Engineer: The target is Rof, a transcriptional antiterminator from Leptolyngbya, and the site spans a helical face, nearby strands and their loops.

The target sequence is: MQPYQPIRCDLYDELVLLAMRHQSCTIVYQDAAHQKIVLEAQIVDVYSQNKQEFLRLQSGTILRLDTLVQVNQLKFKDGSGDFGNF

The starting design, a 68-residue minibinder, is: HLSLREQLRIYRIESLRQAREHMTQRARDRGETSPEGIADARRRFARLRRIWEGDYRAALALADAIEQ

Predicted starting complex, target first:
């Protein structure tokens, strides 16, 4: 398991907003085998634990935020692993 | 036995409290505790609150229509 890499603040805020609005989302993330998984789901919580950040889906699934590739139109990673310097 | 309006009011209070706590804790965890960092966290929460409270007001109008 990789050490947690915090996502950008603006992306975190958008996830919090999606959870507060109970919006169904298209979520793309990478599993432990680096396979891209696509889900349609509602985010019900975004939270921190042990300096790591997670979201919880309505199904009960929990994803660490640094495994996210894309949520709706929001890009978390491009296919190269680059976080986009600013 | 709570009305829809009362249930929505409780939901609003708890939802905003949780969001504020999570955003504040994130700022602390990242060391963004300067006056500028705190002001930024407050602005970001105020933006989310404004958007979400629009949704809340629409829900209240619906609850009022149902319970007329």
């Amino acid at each position: 398991m990789q050490p947690y890499q915090p996502i950008r603040c603006d992306l975190y805020d958008e996830l919090v907003l999606l959870a507060m609005r109970h919006q169904s989302c298209t979520i793309v993330y990478q599993d432990a085998a680096h396979q891209k998984i696509v889900l349609e789901a509602q985010i019900v919580d975004v939270y921190s634990q042990n300096k790591q950040e997670f979201l919880r889906l309505q199904s009960g699934t929990i994803l660490r935020l640094d495994t996210l590739v894309q949520v709706n139109q929001l890009k978390f990673k491009d296919g190269s692993g680059d976080f986009g310097n600013f | 036995h709570l009305s829809l309006r009362e249930q929505l009011r409780i939901y609003r209070i708890e939802s905003l409290r949780q969001a504020r706590e999570h955003m504040t804790q994130r700022a602390r965890d990242r060391g963004e505790t300067s006056p500028e960092g705190i002001a930024d966290a407050r602005r970001r929460f105020a933006r989310l609150r404004r958007i979400w409270e629009g949704d809340y007001r629409a829900a209240l109008a619906l609850a009022d229509a149902i319970e007329q």

How do they meet?

Analyst: The binder's first helix reaches target Y12, M20 and E53, while its second lies along the target's helical face from D13 to R21. All structures and binding changes here are computed predictions, not laboratory measurements.

Engineer: The first trial makes E32R in a binder loop, with R44V, R47Q and I51L in the second helix. What happens?

Analyst: Binder R44 and R47 form salt bridges with target D13 and E14. Binder I51 rests against target L17 and R21, and E32 grazes target C9. The set is computed to be highly unfavorable, with no reliable bound arrangement. Removing both bridges is a plausible cause, though no change is isolated.

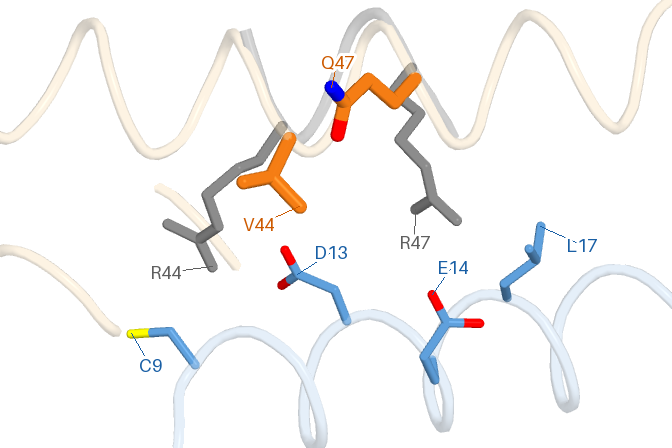
R44V and R47Q overlaid on the earlier pose, with old side chains gray, new ones orange, and target C9, D13, E14 and L17 blue. Each close-up shows one of several predicted models, with close polar atoms joined by dashes; the discussion ignores those that don't recur across predictions.

Engineer: What about R26Y, in the first helix?

Analyst: Binder R26 pairs with target E53, hydrogen-bonds to the target's I7 backbone and lies against its C9 and Y12. Tyrosine is expected to reduce affinity sharply, and the binder's placement becomes uncertain. This design probably depends on the arginine's polar contacts.

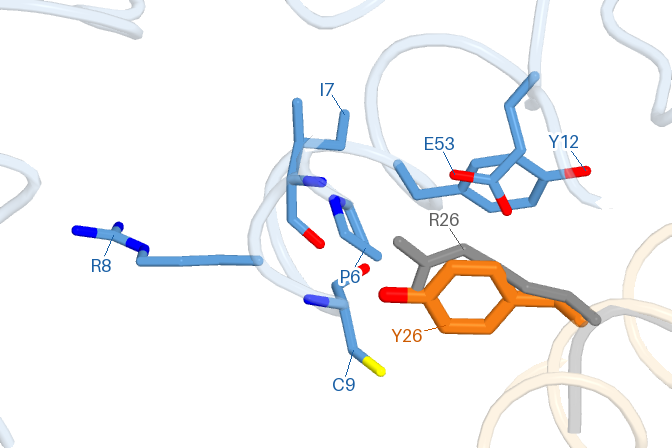
R26Y overlaid on the earlier pose, near target I7, C9, Y12 and E53.

Engineer: And R26F, replacing the same arginine?

Analyst: By the model, that is also far less likely to bind, and no clear pose emerges. Phenylalanine can supply neither the salt bridge nor the hydrogen bond, and apparently nothing in this design compensates.

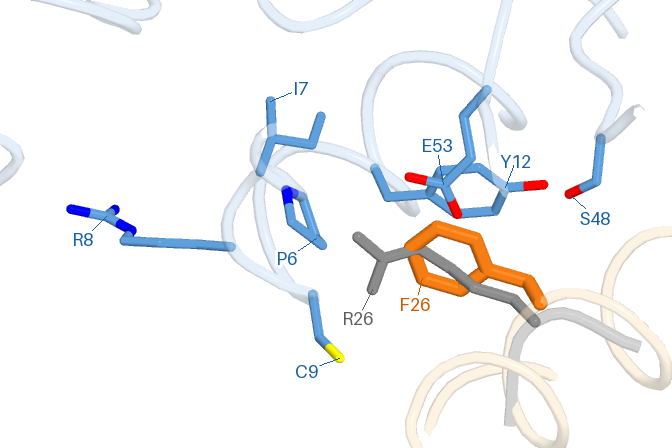
R26F overlaid on the earlier pose, beside target I7, C9, Y12 and E53.

Engineer: Next come Y11M and I51H, one in each helix.

Analyst: Binder Y11 hydrogen-bonds to target H22, and binder I51 covers target L17 and R21. The pair is computed to be strongly unfavorable, leaving no dependable complex. Either the lost bond or a polar ring beside the target's leucine could contribute.

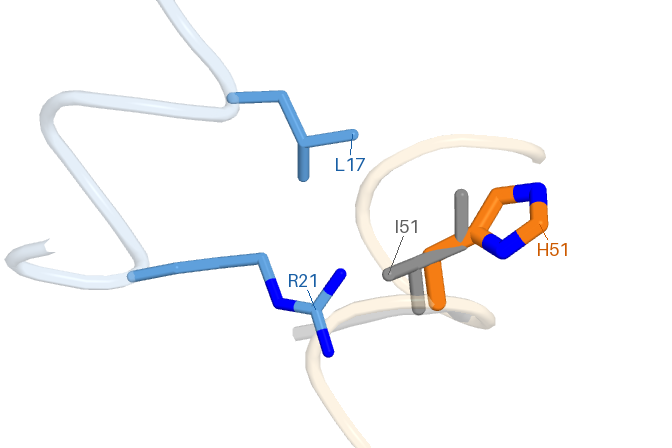
I51H overlaid on the earlier pose, with target L17 and R21.

Engineer: What does H22R do in the binder's first helix?

Analyst: The histidine only brushes target Y12, D45 and V46. Arginine is expected to enhance affinity, and this becomes the current lead. It forms a salt bridge with target D45, bonds to the target's V46 backbone and lies against its Y47. Its length and charge seem well suited to this strand. Binder Y11, Q18 and D29 also gain hydrogen bonds to the target's M20 backbone, D45 and S48 respectively, while binder I51 loses touch with target R21.

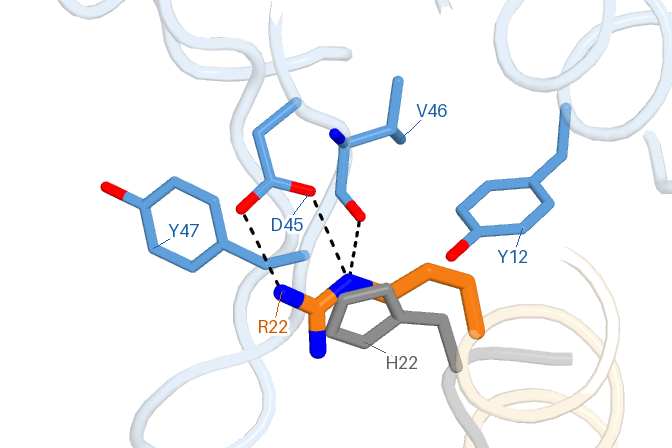
H22R with target Y12, D45, V46 and Y47.

Engineer: How about Q25E, a turn further along?

Analyst: Binder Q25 has no lasting target contact. The change is computed to be neutral and is not kept. Glutamate meets target S48 and bonds to its backbone, while binder D29 trades its hydrogen bond with S48 for backbone bonds with target K51. The gains and losses may cancel.

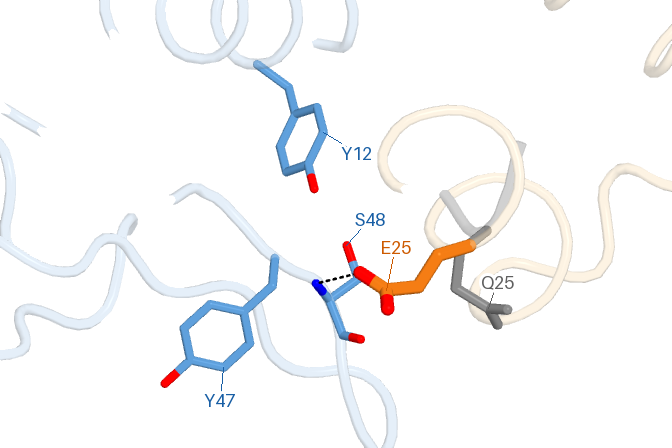
Q25E with target Y12, Y47 and S48.

Engineer: What if R22F and R26V come together?

Analyst: These arginines pair with target D45 and E53, and both bond to the target backbone. The variant is much less likely to bind, by the model, and has no settled position. Presumably two nonpolar replacements leave the first helix short of polar anchors.

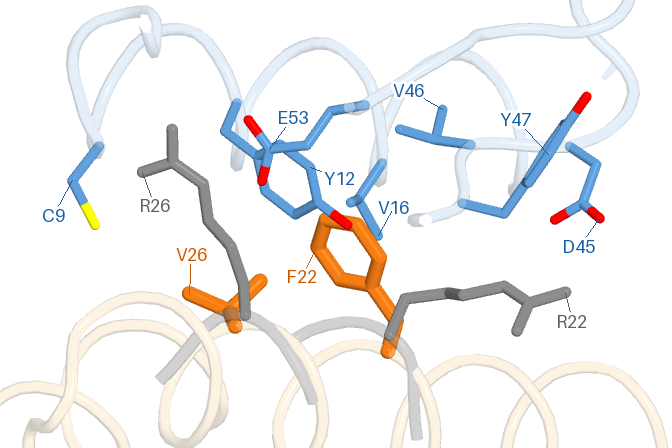
R22F and R26V overlaid on the earlier pose, near target Y12, D45, Y47 and E53.

Engineer: The next trial combines A19W, M23N, R26Y and R44N.

Analyst: Binder A19 sits against target M20, M23 skims target D13, and R26 and R44 bridge to target E53 and D13. These changes are expected to reduce affinity greatly, and no trustworthy pose remains. Lost charge pairs or crowding by tryptophan could be responsible.

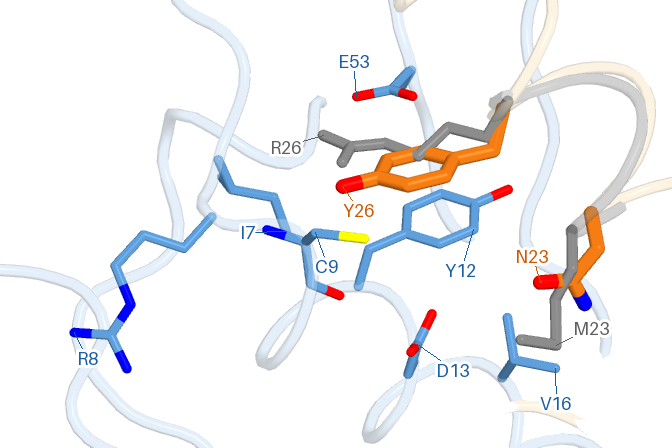
R26Y and M23N overlaid on the earlier pose, near target C9, Y12, D13 and E53.

Engineer: And S15V with L48F?

Analyst: Binder S15 hardly reaches target M20, while L48, in the second helix, nestles against target D13, V16 and L17. Predicted affinity is essentially unchanged, so the current lead stays. Both new side chains contact target M20, but binder A19 and Y11 lose their contacts with it, and binder Q18 loses its bond to target D45. The added bulk seems merely to redistribute contact.

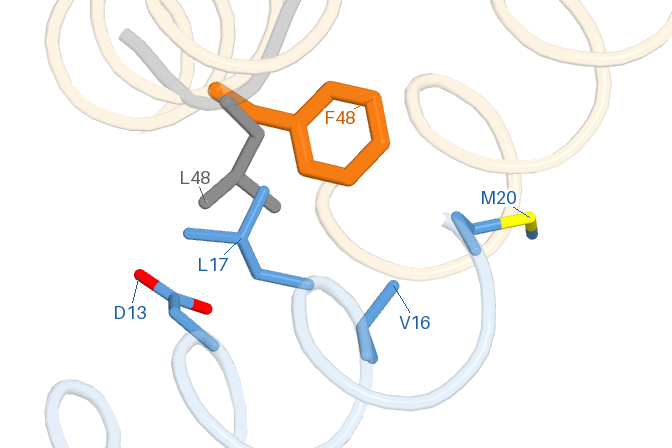
L48F with target D13, V16, L17 and M20.

Engineer: What about R22D alone?

Analyst: Binder R22 holds the target strand at D45, V46 and Y47. Reversing its charge is computed to be very unfavorable, with no convincing docking. Aspartate is shorter and would probably repel target D45.

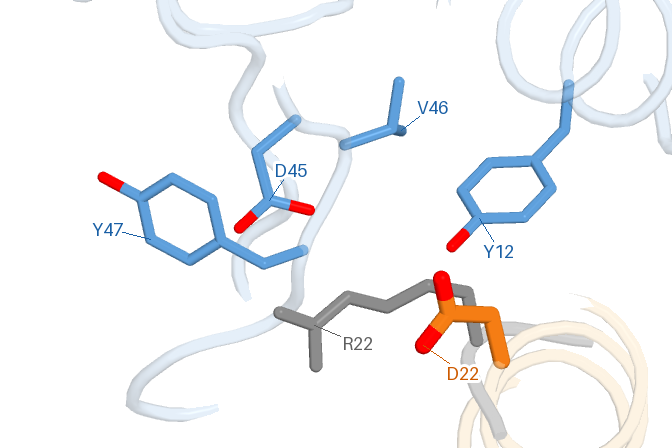
R22D overlaid on the earlier pose, with target Y12, D45, V46 and Y47.

Engineer: Now Q18R with R26F, both in the first helix?

Analyst: Binder Q18 hydrogen-bonds to target D45, and R26 still engages target I7, C9, Y12 and E53. Together the changes are expected to enhance affinity greatly, and both enter the current lead. Binder R18 bridges to target D45 and bonds to the target's V44 backbone, despite the like charge of target R56 nearby. Binder F26 lies against target C9, Y12 and E53, while binder R30 takes over the bond to the I7 backbone.

Since R26F alone is computed to be highly unfavorable in the starting design, context matters. Binder R18 and R22 may anchor the helix well enough to free position 26 for packing.

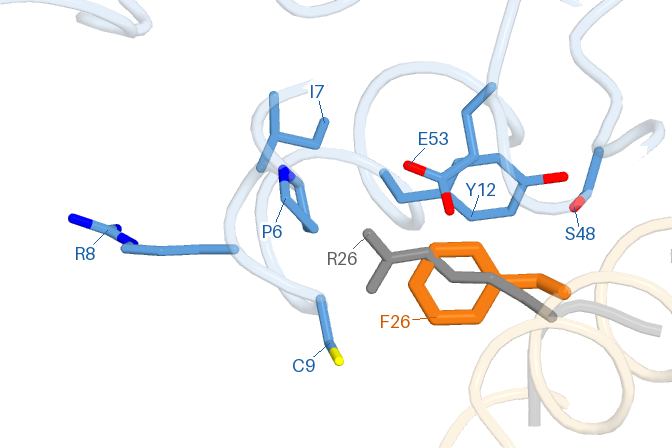
R26F with target I7, C9, Y12 and E53.

Engineer: What does L8A do, early in the first helix?

Analyst: Binder L8 makes no persistent contact with the target. By the model, the alanine variant is far less likely to bind and cannot be placed reliably. The contacts do not explain this, though leucine might support the binder's own fold.

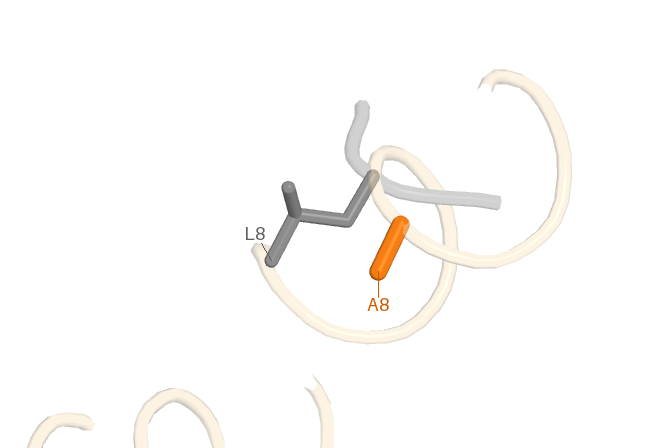
L8A, with no target residue close enough to draw.

Engineer: Next are S15Q, R22L, Q25F and R30V.

Analyst: Binder S15 grazes target M20, R22 grips the strand around target D45, and Q25 touches target S48. Binder R30 contacts target P6 and I7 and pairs with target E53. The combination is computed to be strongly unfavorable, and its pose is unresolved. Losing both arginines is a likely reason, but the effects cannot be separated.

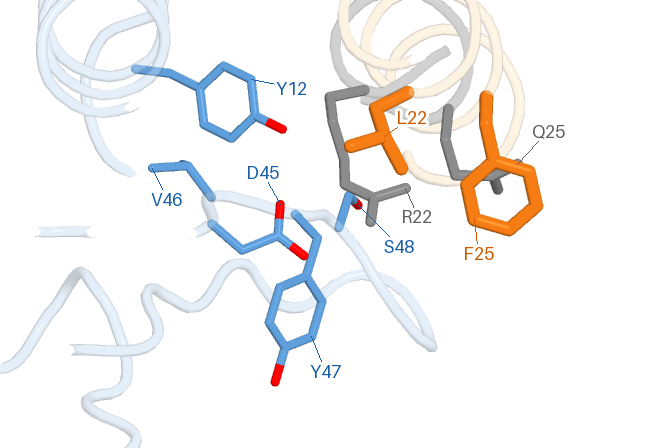
R22L and Q25F overlaid on the earlier pose, near target D45, Y47 and S48.

Engineer: How do R18H and I51Y fare?

Analyst: Binder R18 engages target V44 and D45, and I51 leans on target L17. A large reduction in affinity is expected, with no well-defined complex. Histidine, shorter and mostly neutral, may lose the salt bridge, and tyrosine may fit poorly against the target helix.

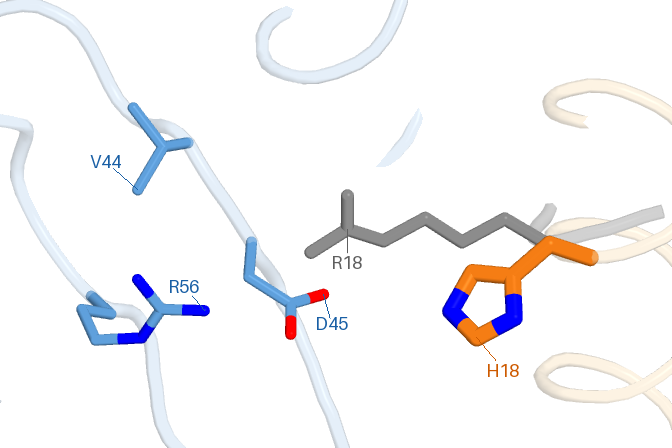
R18H overlaid on the earlier pose, with target V44, D45 and R56.

Engineer: What about Y11Q, I13E, Q25E and W52L?

Analyst: Binder Y11 bonds to target H22, I13 has no regular target partner, and Q25 touches target S48. In the second helix, W52 rests on target M20 and bonds to its backbone. The set is computed to be favorable and becomes the current lead.

Binder L52 fits against target L17 and M20, and E25 bonds to the target's S48 backbone. Binder Q11 only brushes target H22, and E13 still has no partner. Elsewhere, binder R18 gains contact with target M20 and R44 with target C9, while D29 loses its bond to target S48. Leucine may suit the nonpolar patch, but no single change can take the credit, and Q25E alone is computed to be neutral in an earlier design.

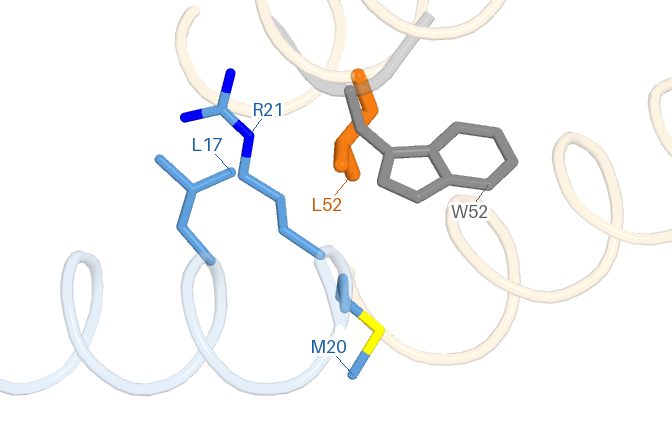
W52L with target L17, M20 and R21.

Engineer: And R18V, E25H, R44Y and D55Y?

Analyst: Binder R18, R44 and D55 form salt bridges with target D45, D13 and R21, and binder E25 bonds to target S48. The model makes this variant much less likely to bind and finds no firm placement. Stripping charge pairs from both helices probably costs more than the new side chains return.

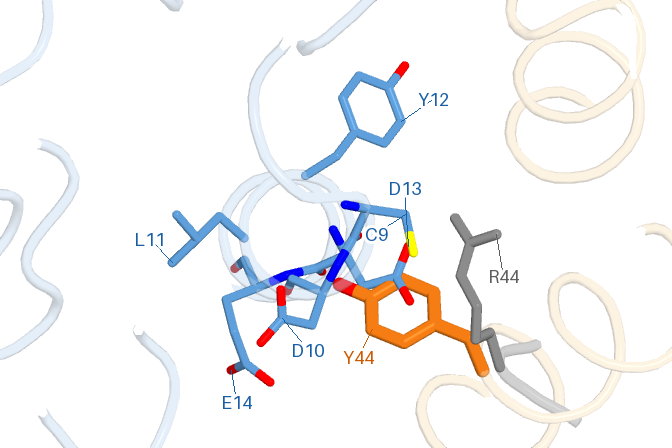
R44Y overlaid on the earlier pose, near target C9, D13 and E14.

Engineer: Which design is best overall?

Analyst: The current lead, carrying Y11Q, I13E, Q18R, H22R, Q25E, R26F and W52L. By the model, it is far more likely to bind than the start, and its interface is predicted with confidence.

Its sequence is: HLSLREQLRIQREESLRRARERMTEFARDRGETSPEGIADARRRFARLRRILEGDYRAALALADAIEQ

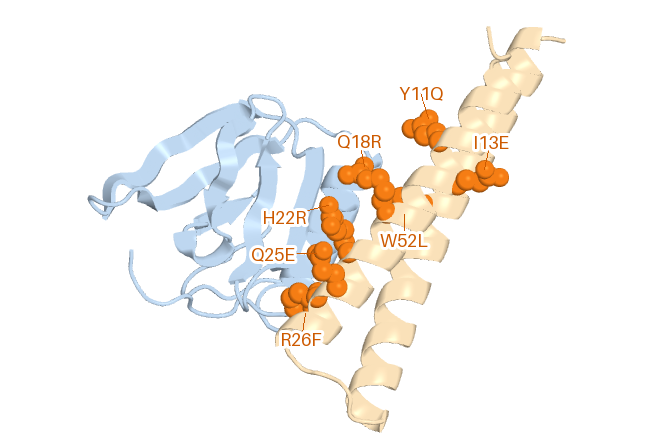
The final complex, with the target pale blue, the binder pale orange and side chains that differ from the start as orange spheres.

Engineer: So what does this target want from a binder?

Analyst: The predictions favor arginines at binder positions 18 and 22, reaching target D45 and the neighboring backbone, with the clearest evidence for 22. With those present, they accommodate phenylalanine at 26 against target C9 and Y12, while binder R30 serves target I7 and E53. Binder E25 and D29 add polar contacts around target S48 and K51.

On the second helix, they favor matching charges around a nonpolar center. Binder R44, R47 and D55 face target D13, E14 and R21, and aliphatic side chains at binder 48, 51 and 52 cover target V16, L17 and M20. That evidence comes from contacts and grouped changes, so each position's share is uncertain.

The predictions argue against an acid at binder 22, alanine in place of binder L8, removing several salt bridges at once, and replacing binder R26 without other anchors on the first helix.